# A nanobody against restriction endonuclease subunit S

A loop tryptophan stands out in this site on restriction endonuclease subunit S from Pseudomonadota, amid hydrophobic and acidic side chains.

Target sequence: MPAEALCEAVIDCKNRTPPETADGHPVIRTPNVRDGKLVWIDLAFTDAASYEVWTARGRPKAGDVVITREAPFGEARVIPEQVYAPCLGQRMMMYQTAPGKLRADYLVYAIYSHRVQKRLFELAGGSTVGHIRVGDIRTLSIPHPMEVNEQERIASALNGISNGLKDAANTHKKLCSIKQGLMEDLLTGERRVTQLLAQAETQ

Starting nanobody: DVQLQASGGGSVQAGGSLRLSCVASQNLSSFDSIGWYRQVPGSQRERVALIHYDLTGYAGSVEGRFTISRDNAKNSIYLQMNNLKPEDSAVYYCRANNKGDYWGQGTQVTVSS

Predicted starting complex, target first:
Amino acid sequence: MPAEALCEAVIDCKNRTPPETADGHPVIRTPNVRDGKLVWIDLAFTDAASYEVWTARGRPKAGDVVITREAPFGEARVIPEQVYAPCLGQRMMMYQTAPGKLRADYLVYAIYSHRVQKRLFELAGGSTVGHIRVGDIRTLSIPHPMEVNEQERIASALNGISNGLKDAANTHKKLCSIKQGLMEDLLTGERRVTQLLAQAETQ
Amino acid sequence: DVQLQASGGGSVQAGGSLRLSCVASQNLSSFDSIGWYRQVPGSQRERVALIHYDLTGYAGSVEGRFTISRDNAKNSIYLQMNNLKPEDSAVYYCRANNKGDYWGQGTQVTVSS
Repeated sequence: MPAEALCEAVIDCKNRTPPETADGHPVIRTPNVRDGKLVWIDLAFTDAASYEVWTARGRPKAGDVVITREAPFGEARVIPEQVYAPCLGQRMMMYQTAPGKLRADYLVYAIYSHRVQKRLFELAGGSTVGHIRVGDIRTLSIPHPMEVNEQERIASALNGISNGLKDAANTHKKLCSIKQGLMEDLLTGERRVTQLLAQAETQ
Repeated sequence: DVQLQASGGGSVQAGGSLRLSCVASQNLSSFDSIGWYRQVPGSQRERVALIHYDLTGYAGSVEGRFTISRDNAKNSIYLQMNNLKPEDSAVYYCRANNKGDYWGQGTQVTVSS
């Protein structure tokens, strides 16, 4: 089923990024979407006048799915609640899913499936530095259960796994920090081993 | 008028950590944006970290090492700086913005190699 048939709208951005300002409306750019996450590196803003121009075709909102067409292509994310009144930079598109047909969280998982990622790579000309045409994003074939309840069960199961991975990564990061501090203190002779081992056990 | 008082700067060896604090004279909820900037002599101030309403963002040079946070009860803005590098040496300024634009007096951070 093509993506546009499962959405209320599929909206492309203007062919340029809006003028940057110090404050105002957040601009979601292609570097801000990585591995299904929004990464706010060098967060850009634009003013209210530019916001109106760049959102004339549709206003991005929480629950919409952004997708990248180029540099990188094939990255996607549901816009989270904490992103207020954003607009999209060039090479960004969004899916506004139809609630009775397609869940936004399910759509992101489907986009990251091997089948869809392979298709996106082919649409980009078989190159990691290629781009995907607007029309190909609109007609992207999305494997989906007919019932939204099944999509919900699948998304809930994958969310549970993703949360477990996040918790494991946080624990790993914490332990790496403890290990690094222990190495620094013990190898320089600045602290006693007994004291540091007690701290590590309270994690 | 709004006053911002920055503190927590100092000298630290590379790889070390510092925590900057900034106390505002008004409730933090009255601002659209709060953040930290830094400036090396002879250069323009650069944005390091920002909270815009509920959105948190970082400069690419500090991502993964610095964390901005706030405590509304104490009207305080924090910058936790981990794994510090000599290039992080600068005067750090807190900023708050709404209809006006308000800056702290700055606090020096010096990272030795």

All structures and binding effects here are computed predictions, not experimental findings. Each step mutates the binder and is compared with the baseline, the best design so far. Numbering is sequential along each chain, not an antibody scheme.

## CDR2 and CDR3

Problem: Binder L55 rests against target P26, W40 and L43, while binder T56 grazes W40. Does L to F at position 55, with T to V at position 56, improve or worsen binding?

Solution: It greatly worsens predicted binding. No reliable pose emerges. The ring may be too bulky, but this step cannot separate the mutations.

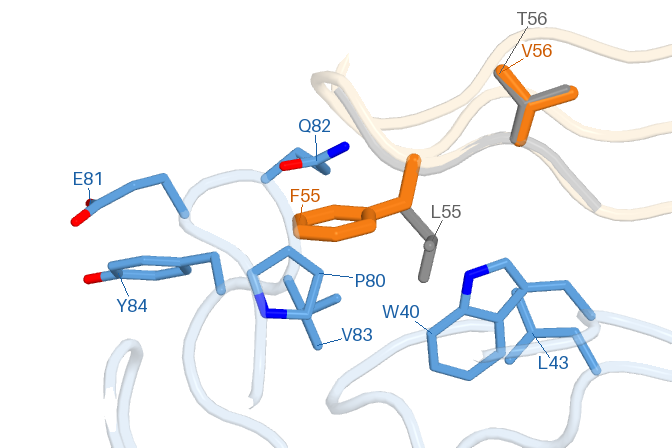
L to F at 55 and T to V at 56, overlaid on the earlier pose, with old side chains gray, new ones orange and target residues, including W40 and L43, blue. The close-ups each come from a single predicted structure, whose polar contacts are dashed; a bond that most other predictions lack is treated as absent in the text.

Problem: Binder N97 only brushes target D23. Would N to H at position 97 hurt binding?

Solution: No, it is predicted to help greatly. H97 lies against target D23, probably offering a broader contact surface, and joins the baseline.

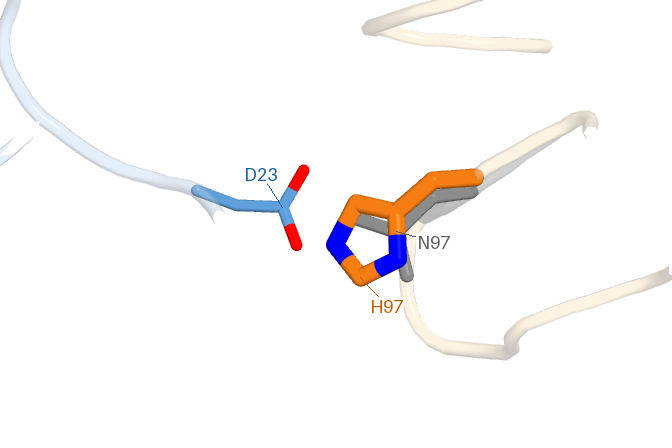
N to H at 97, beside target D23.

Problem: Binder D54 contacts target Q82. Does D to A at position 54 make the binder stick better?

Solution: Yes, predicted binding improves, and A54 is kept. It still meets target Q82, suggesting that this contact needs no charge.

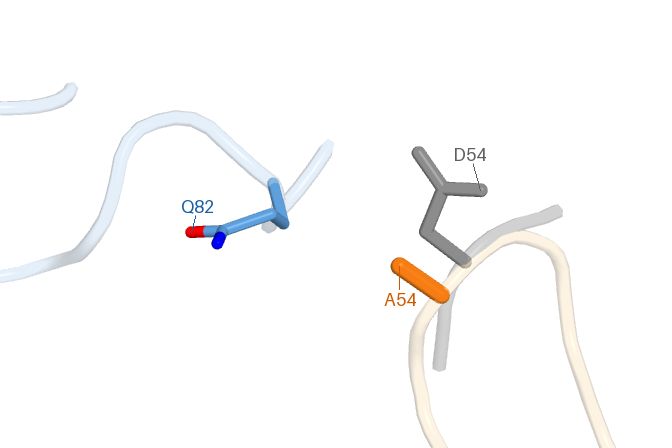
D to A at 54, beside target Q82.

## The CDR2 surface

Problem: Binder T56 grazes target W40. Does T to S at position 56 give a stronger binder or a weaker one?

Solution: A weaker one, as modelled. Serine still grazes W40, but among other shifts, binder L50 loses target L43 and binder L55 loses target P26. Threonine's methyl may support the loop's shape.

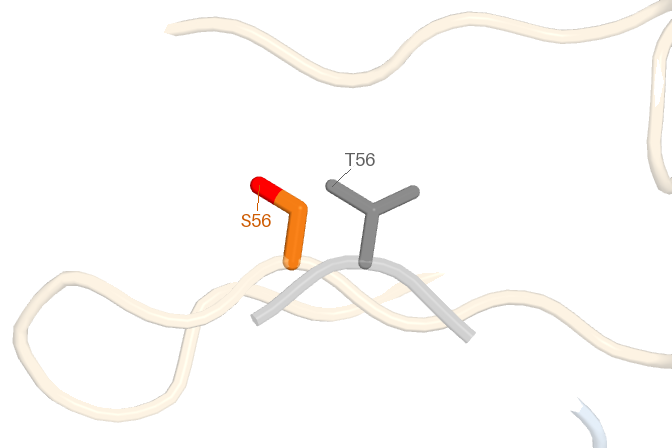
T to S at binder position 56.

Problem: Binder L50 leans on target L43 and F45. Is the binder improved by L to Y at position 50?

Solution: It appears not; predicted binding worsens. Tyrosine keeps both partners, but its bulk may shift the interface. Although new contacts form, binder L55 loses target P26, and binder E63 loses a salt bridge to target R34.

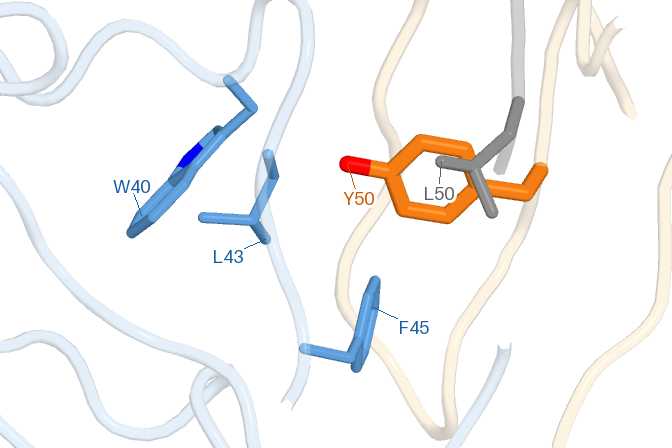
L to Y at 50, with target W40, L43 and F45.

Problem: Binder A54 meets target Q82, and binder Y58 forms backbone-to-backbone hydrogen bonds with target W40 and D42. Does A to G at position 54, with Y to K at position 58, improve or worsen binding?

Solution: It sharply worsens computed binding. K58 keeps the bonds, while G54 scarcely reaches Q82 and binder L55 loses target V83. Added flexibility or the missing ring could be responsible.

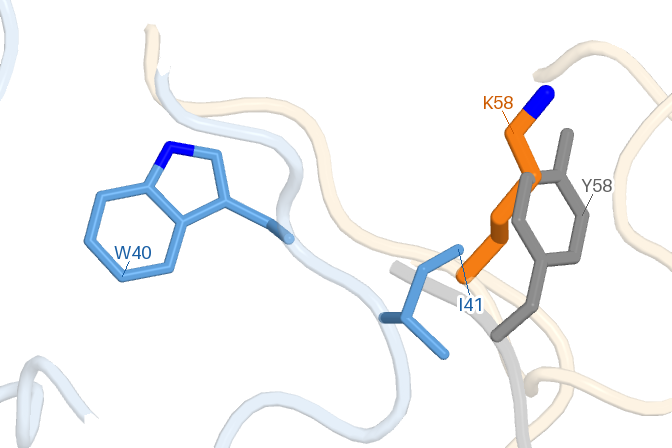
Y to K at 58, with target W40 and I41.

Problem: Binder L50 contacts target L43 and F45. Would L to D at position 50 hurt binding?

Solution: Yes, it is predicted to hurt badly. No dependable pose is found, plausibly because burying a charge against hydrophobic residues is costly.

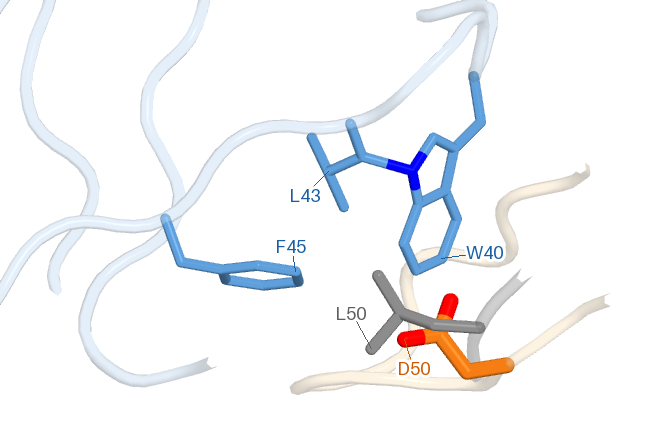
L to D at 50, with target W40, L43 and F45.

Problem: Binder L50 sits against target L43 and F45, and binder T56 skims target W40. Does L to V at position 50, with T to I at position 56, make the binder stick better?

Solution: Yes, modelled binding improves, and both mutations enter the baseline. V50 only brushes L43, and I56 only skims W40, so the contacts do not explain the gain. Neither mutation can be credited alone.

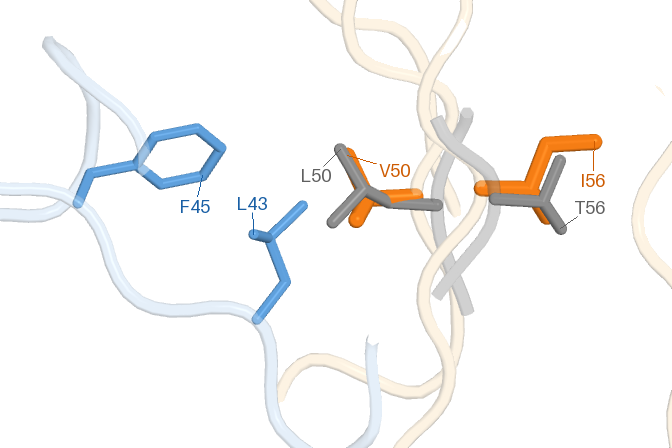
L to V at 50 and T to I at 56, with target L43 and F45.

Problem: Binder A54 touches target Q82, and binder Y58 pairs with the backbone of target W40 and D42. Is the binder stronger or weaker with A to E at position 54 and Y to K at position 58?

Solution: Far weaker, by prediction, with no trustworthy pose. Both lysine variants fare poorly, but each carries a second mutation, leaving the cause uncertain.

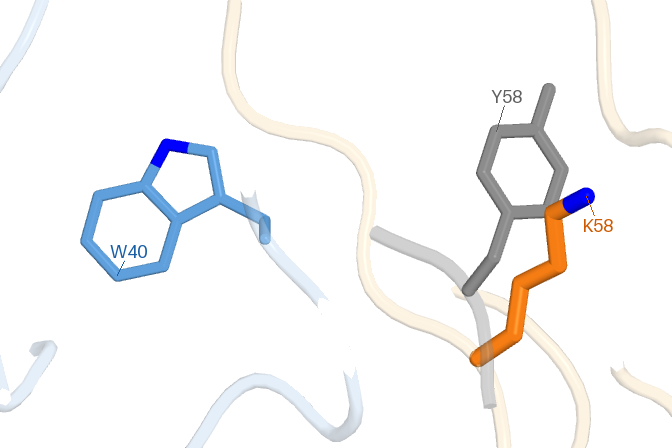
Y to K at 58, beside target W40.

## The target's aspartate and hydrophobic patch

Problem: Binder R95 forms a salt bridge with target D23. Is the binder improved by R to G at position 95?

Solution: It appears not; predicted binding falls steeply. Glycine makes no lasting contact. New hydrogen bonds elsewhere apparently cannot offset the lost bridge and the approach of binder D32 to the like-charged target D23.

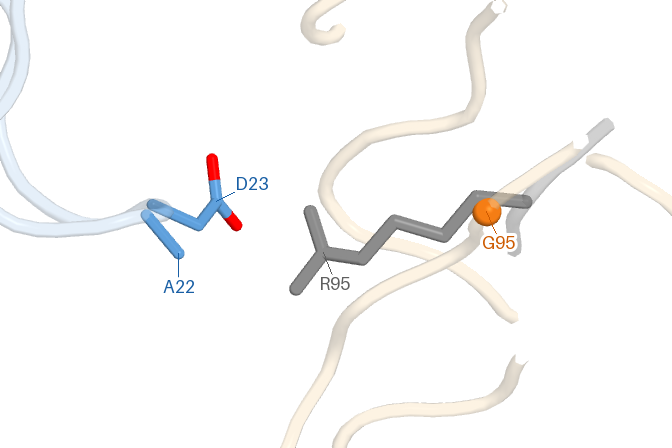
R to G at 95, with target A22 and D23.

Problem: Binder L55 now nestles against target P26, W40 and V83. Does L to Y at position 55 improve or worsen binding?

Solution: It greatly worsens modelled binding. The binder cannot be placed reliably, suggesting that tyrosine does not fit where leucine does.

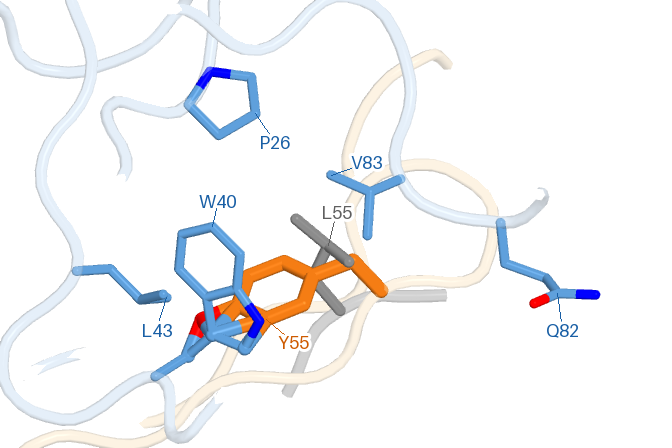
L to Y at 55, with target P26, W40 and V83.

Problem: Binder H97 lies against target D23. Would H to K at position 97 hurt binding?

Solution: Yes, a large loss is predicted. K97 gains a salt bridge to D23 while binder R95 loses its own, so the two cations probably compete.

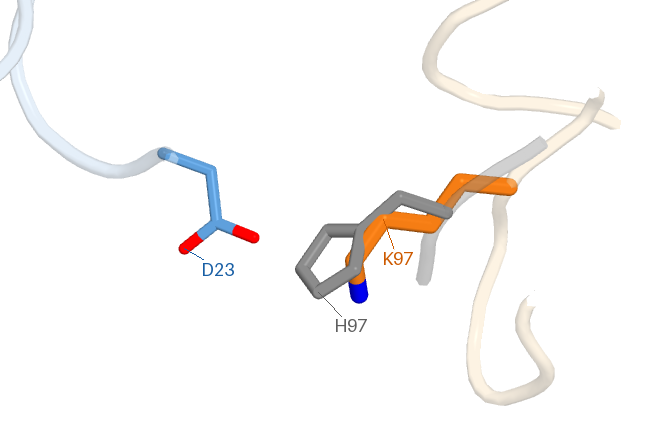
H to K at 97, beside target D23.

## Around the tryptophan loop

Problem: Binder Y58 pairs with the backbone of target W40 and D42. Does Y to F at position 58 make the binder stick better?

Solution: No, predicted binding stays roughly level, and the baseline keeps tyrosine. Both backbone bonds persist, and the hydroxyl seems dispensable.

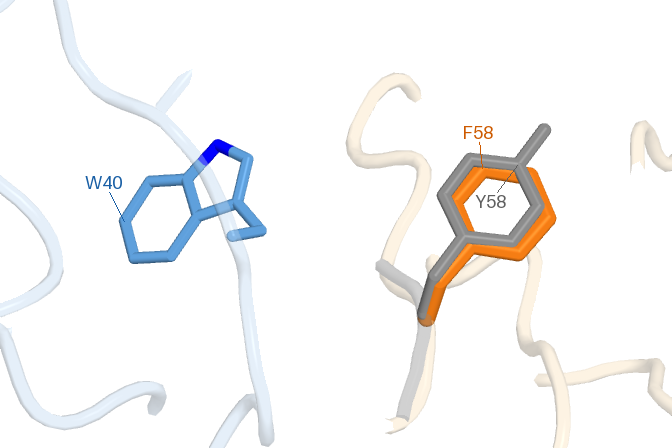
Y to F at 58, beside target W40.

Problem: Binder H52 rests on target F45, and binder G57 grazes target W40 and L43. Does H to T at position 52, with G to I at position 57, give a stronger binder or a weaker one?

Solution: A much weaker one is predicted, without a convincing pose. Either losing the ring or crowding the glycine's place might explain it.

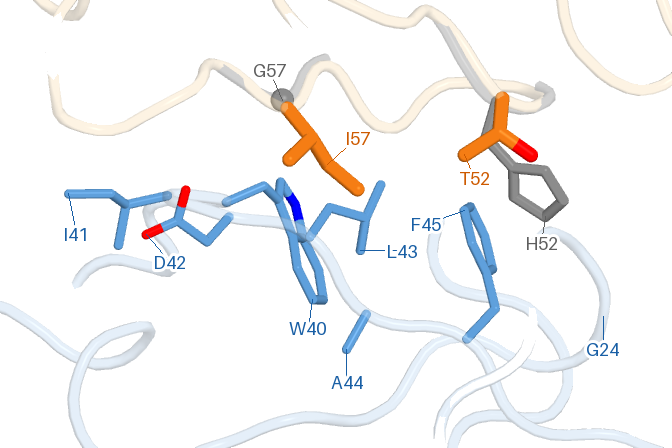
H to T at 52 and G to I at 57, overlaid on the earlier pose, with target W40, L43 and F45.

Problem: Binder Y58 bonds through its backbone to target W40 and D42. Is the binder improved by Y to H at position 58?

Solution: It appears not; computed binding hardly changes, so tyrosine stays. The bonds remain, and binder V50 settles against target L43. Another aromatic ring seems to serve about equally.

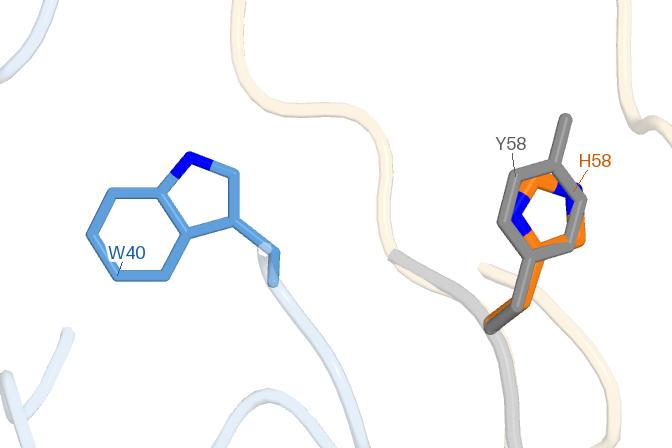
Y to H at 58, beside target W40.

Problem: Binder L55 contacts target P26, W40 and V83. Does L to F at position 55, alone, improve or worsen binding?

Solution: It severely worsens predicted binding, leaving no reliable pose. Since phenylalanine fares like tyrosine, ring size or shape is a likelier obstacle than the hydroxyl.

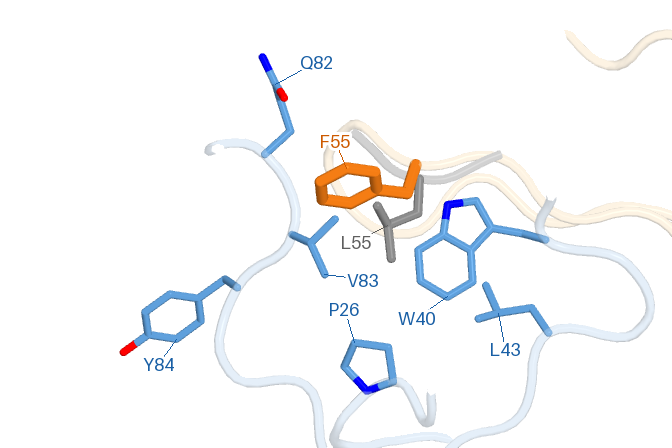
L to F at 55, overlaid on the earlier pose, with target P26, W40 and V83.

Problem: Binder Y58 shares backbone hydrogen bonds with target W40 and D42. Would Y to N at position 58 hurt binding?

Solution: Yes, it is expected to hurt greatly. The bonds survive, but binder E63 loses its salt bridge to target R34. A ring at 58 may help hold this region in place.

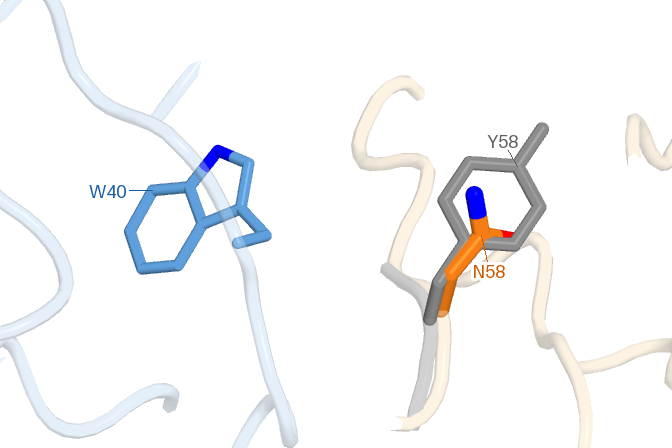
Y to N at 58, beside target W40.

## The whole interface

The best design carries L to V at position 50, D to A at 54, T to I at 56 and N to H at 97. It is predicted to bind far better than the starting nanobody.

Final sequence: DVQLQASGGGSVQAGGSLRLSCVASQNLSSFDSIGWYRQVPGSQRERVAVIHYALIGYAGSVEGRFTISRDNAKNSIYLQMNNLKPEDSAVYYCRAHNKGDYWGQGTQVTVSS

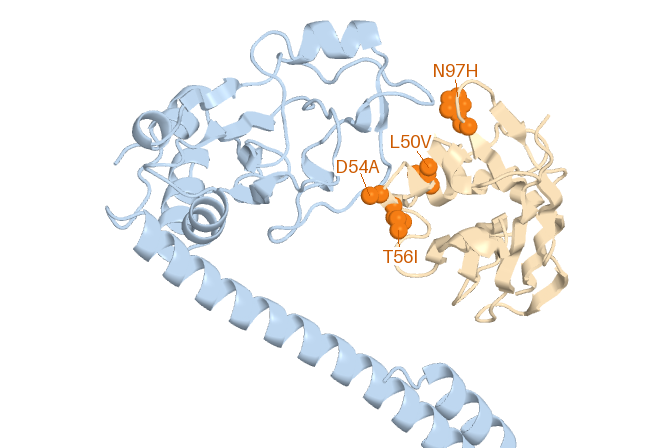
The final complex, with the target pale blue, the binder pale orange and side chains that differ from the start as orange spheres.

In the binder's CDR2, the predictions favor leucine at 55 against target P26, W40 and V83, alanine over aspartate at 54, and an aromatic ring at 58, whose backbone pairs with target W40 and D42. Valine at 50 and isoleucine at 56 are favored together. In CDR3, they favor arginine at 95 for the salt bridge to target D23, with histidine at 97 alongside.

The best model also has binder H52 against target F45, binder E63 bridging to target R34, and hydrogen bonds from binder R47 and G60 to target L43 and D42, respectively, though no step isolates these positions.

The predictions disfavor bulky rings at binder positions 50 and 55, aspartate at 50, serine at 56, asparagine and possibly lysine at 58, glycine at 95, and lysine at 97.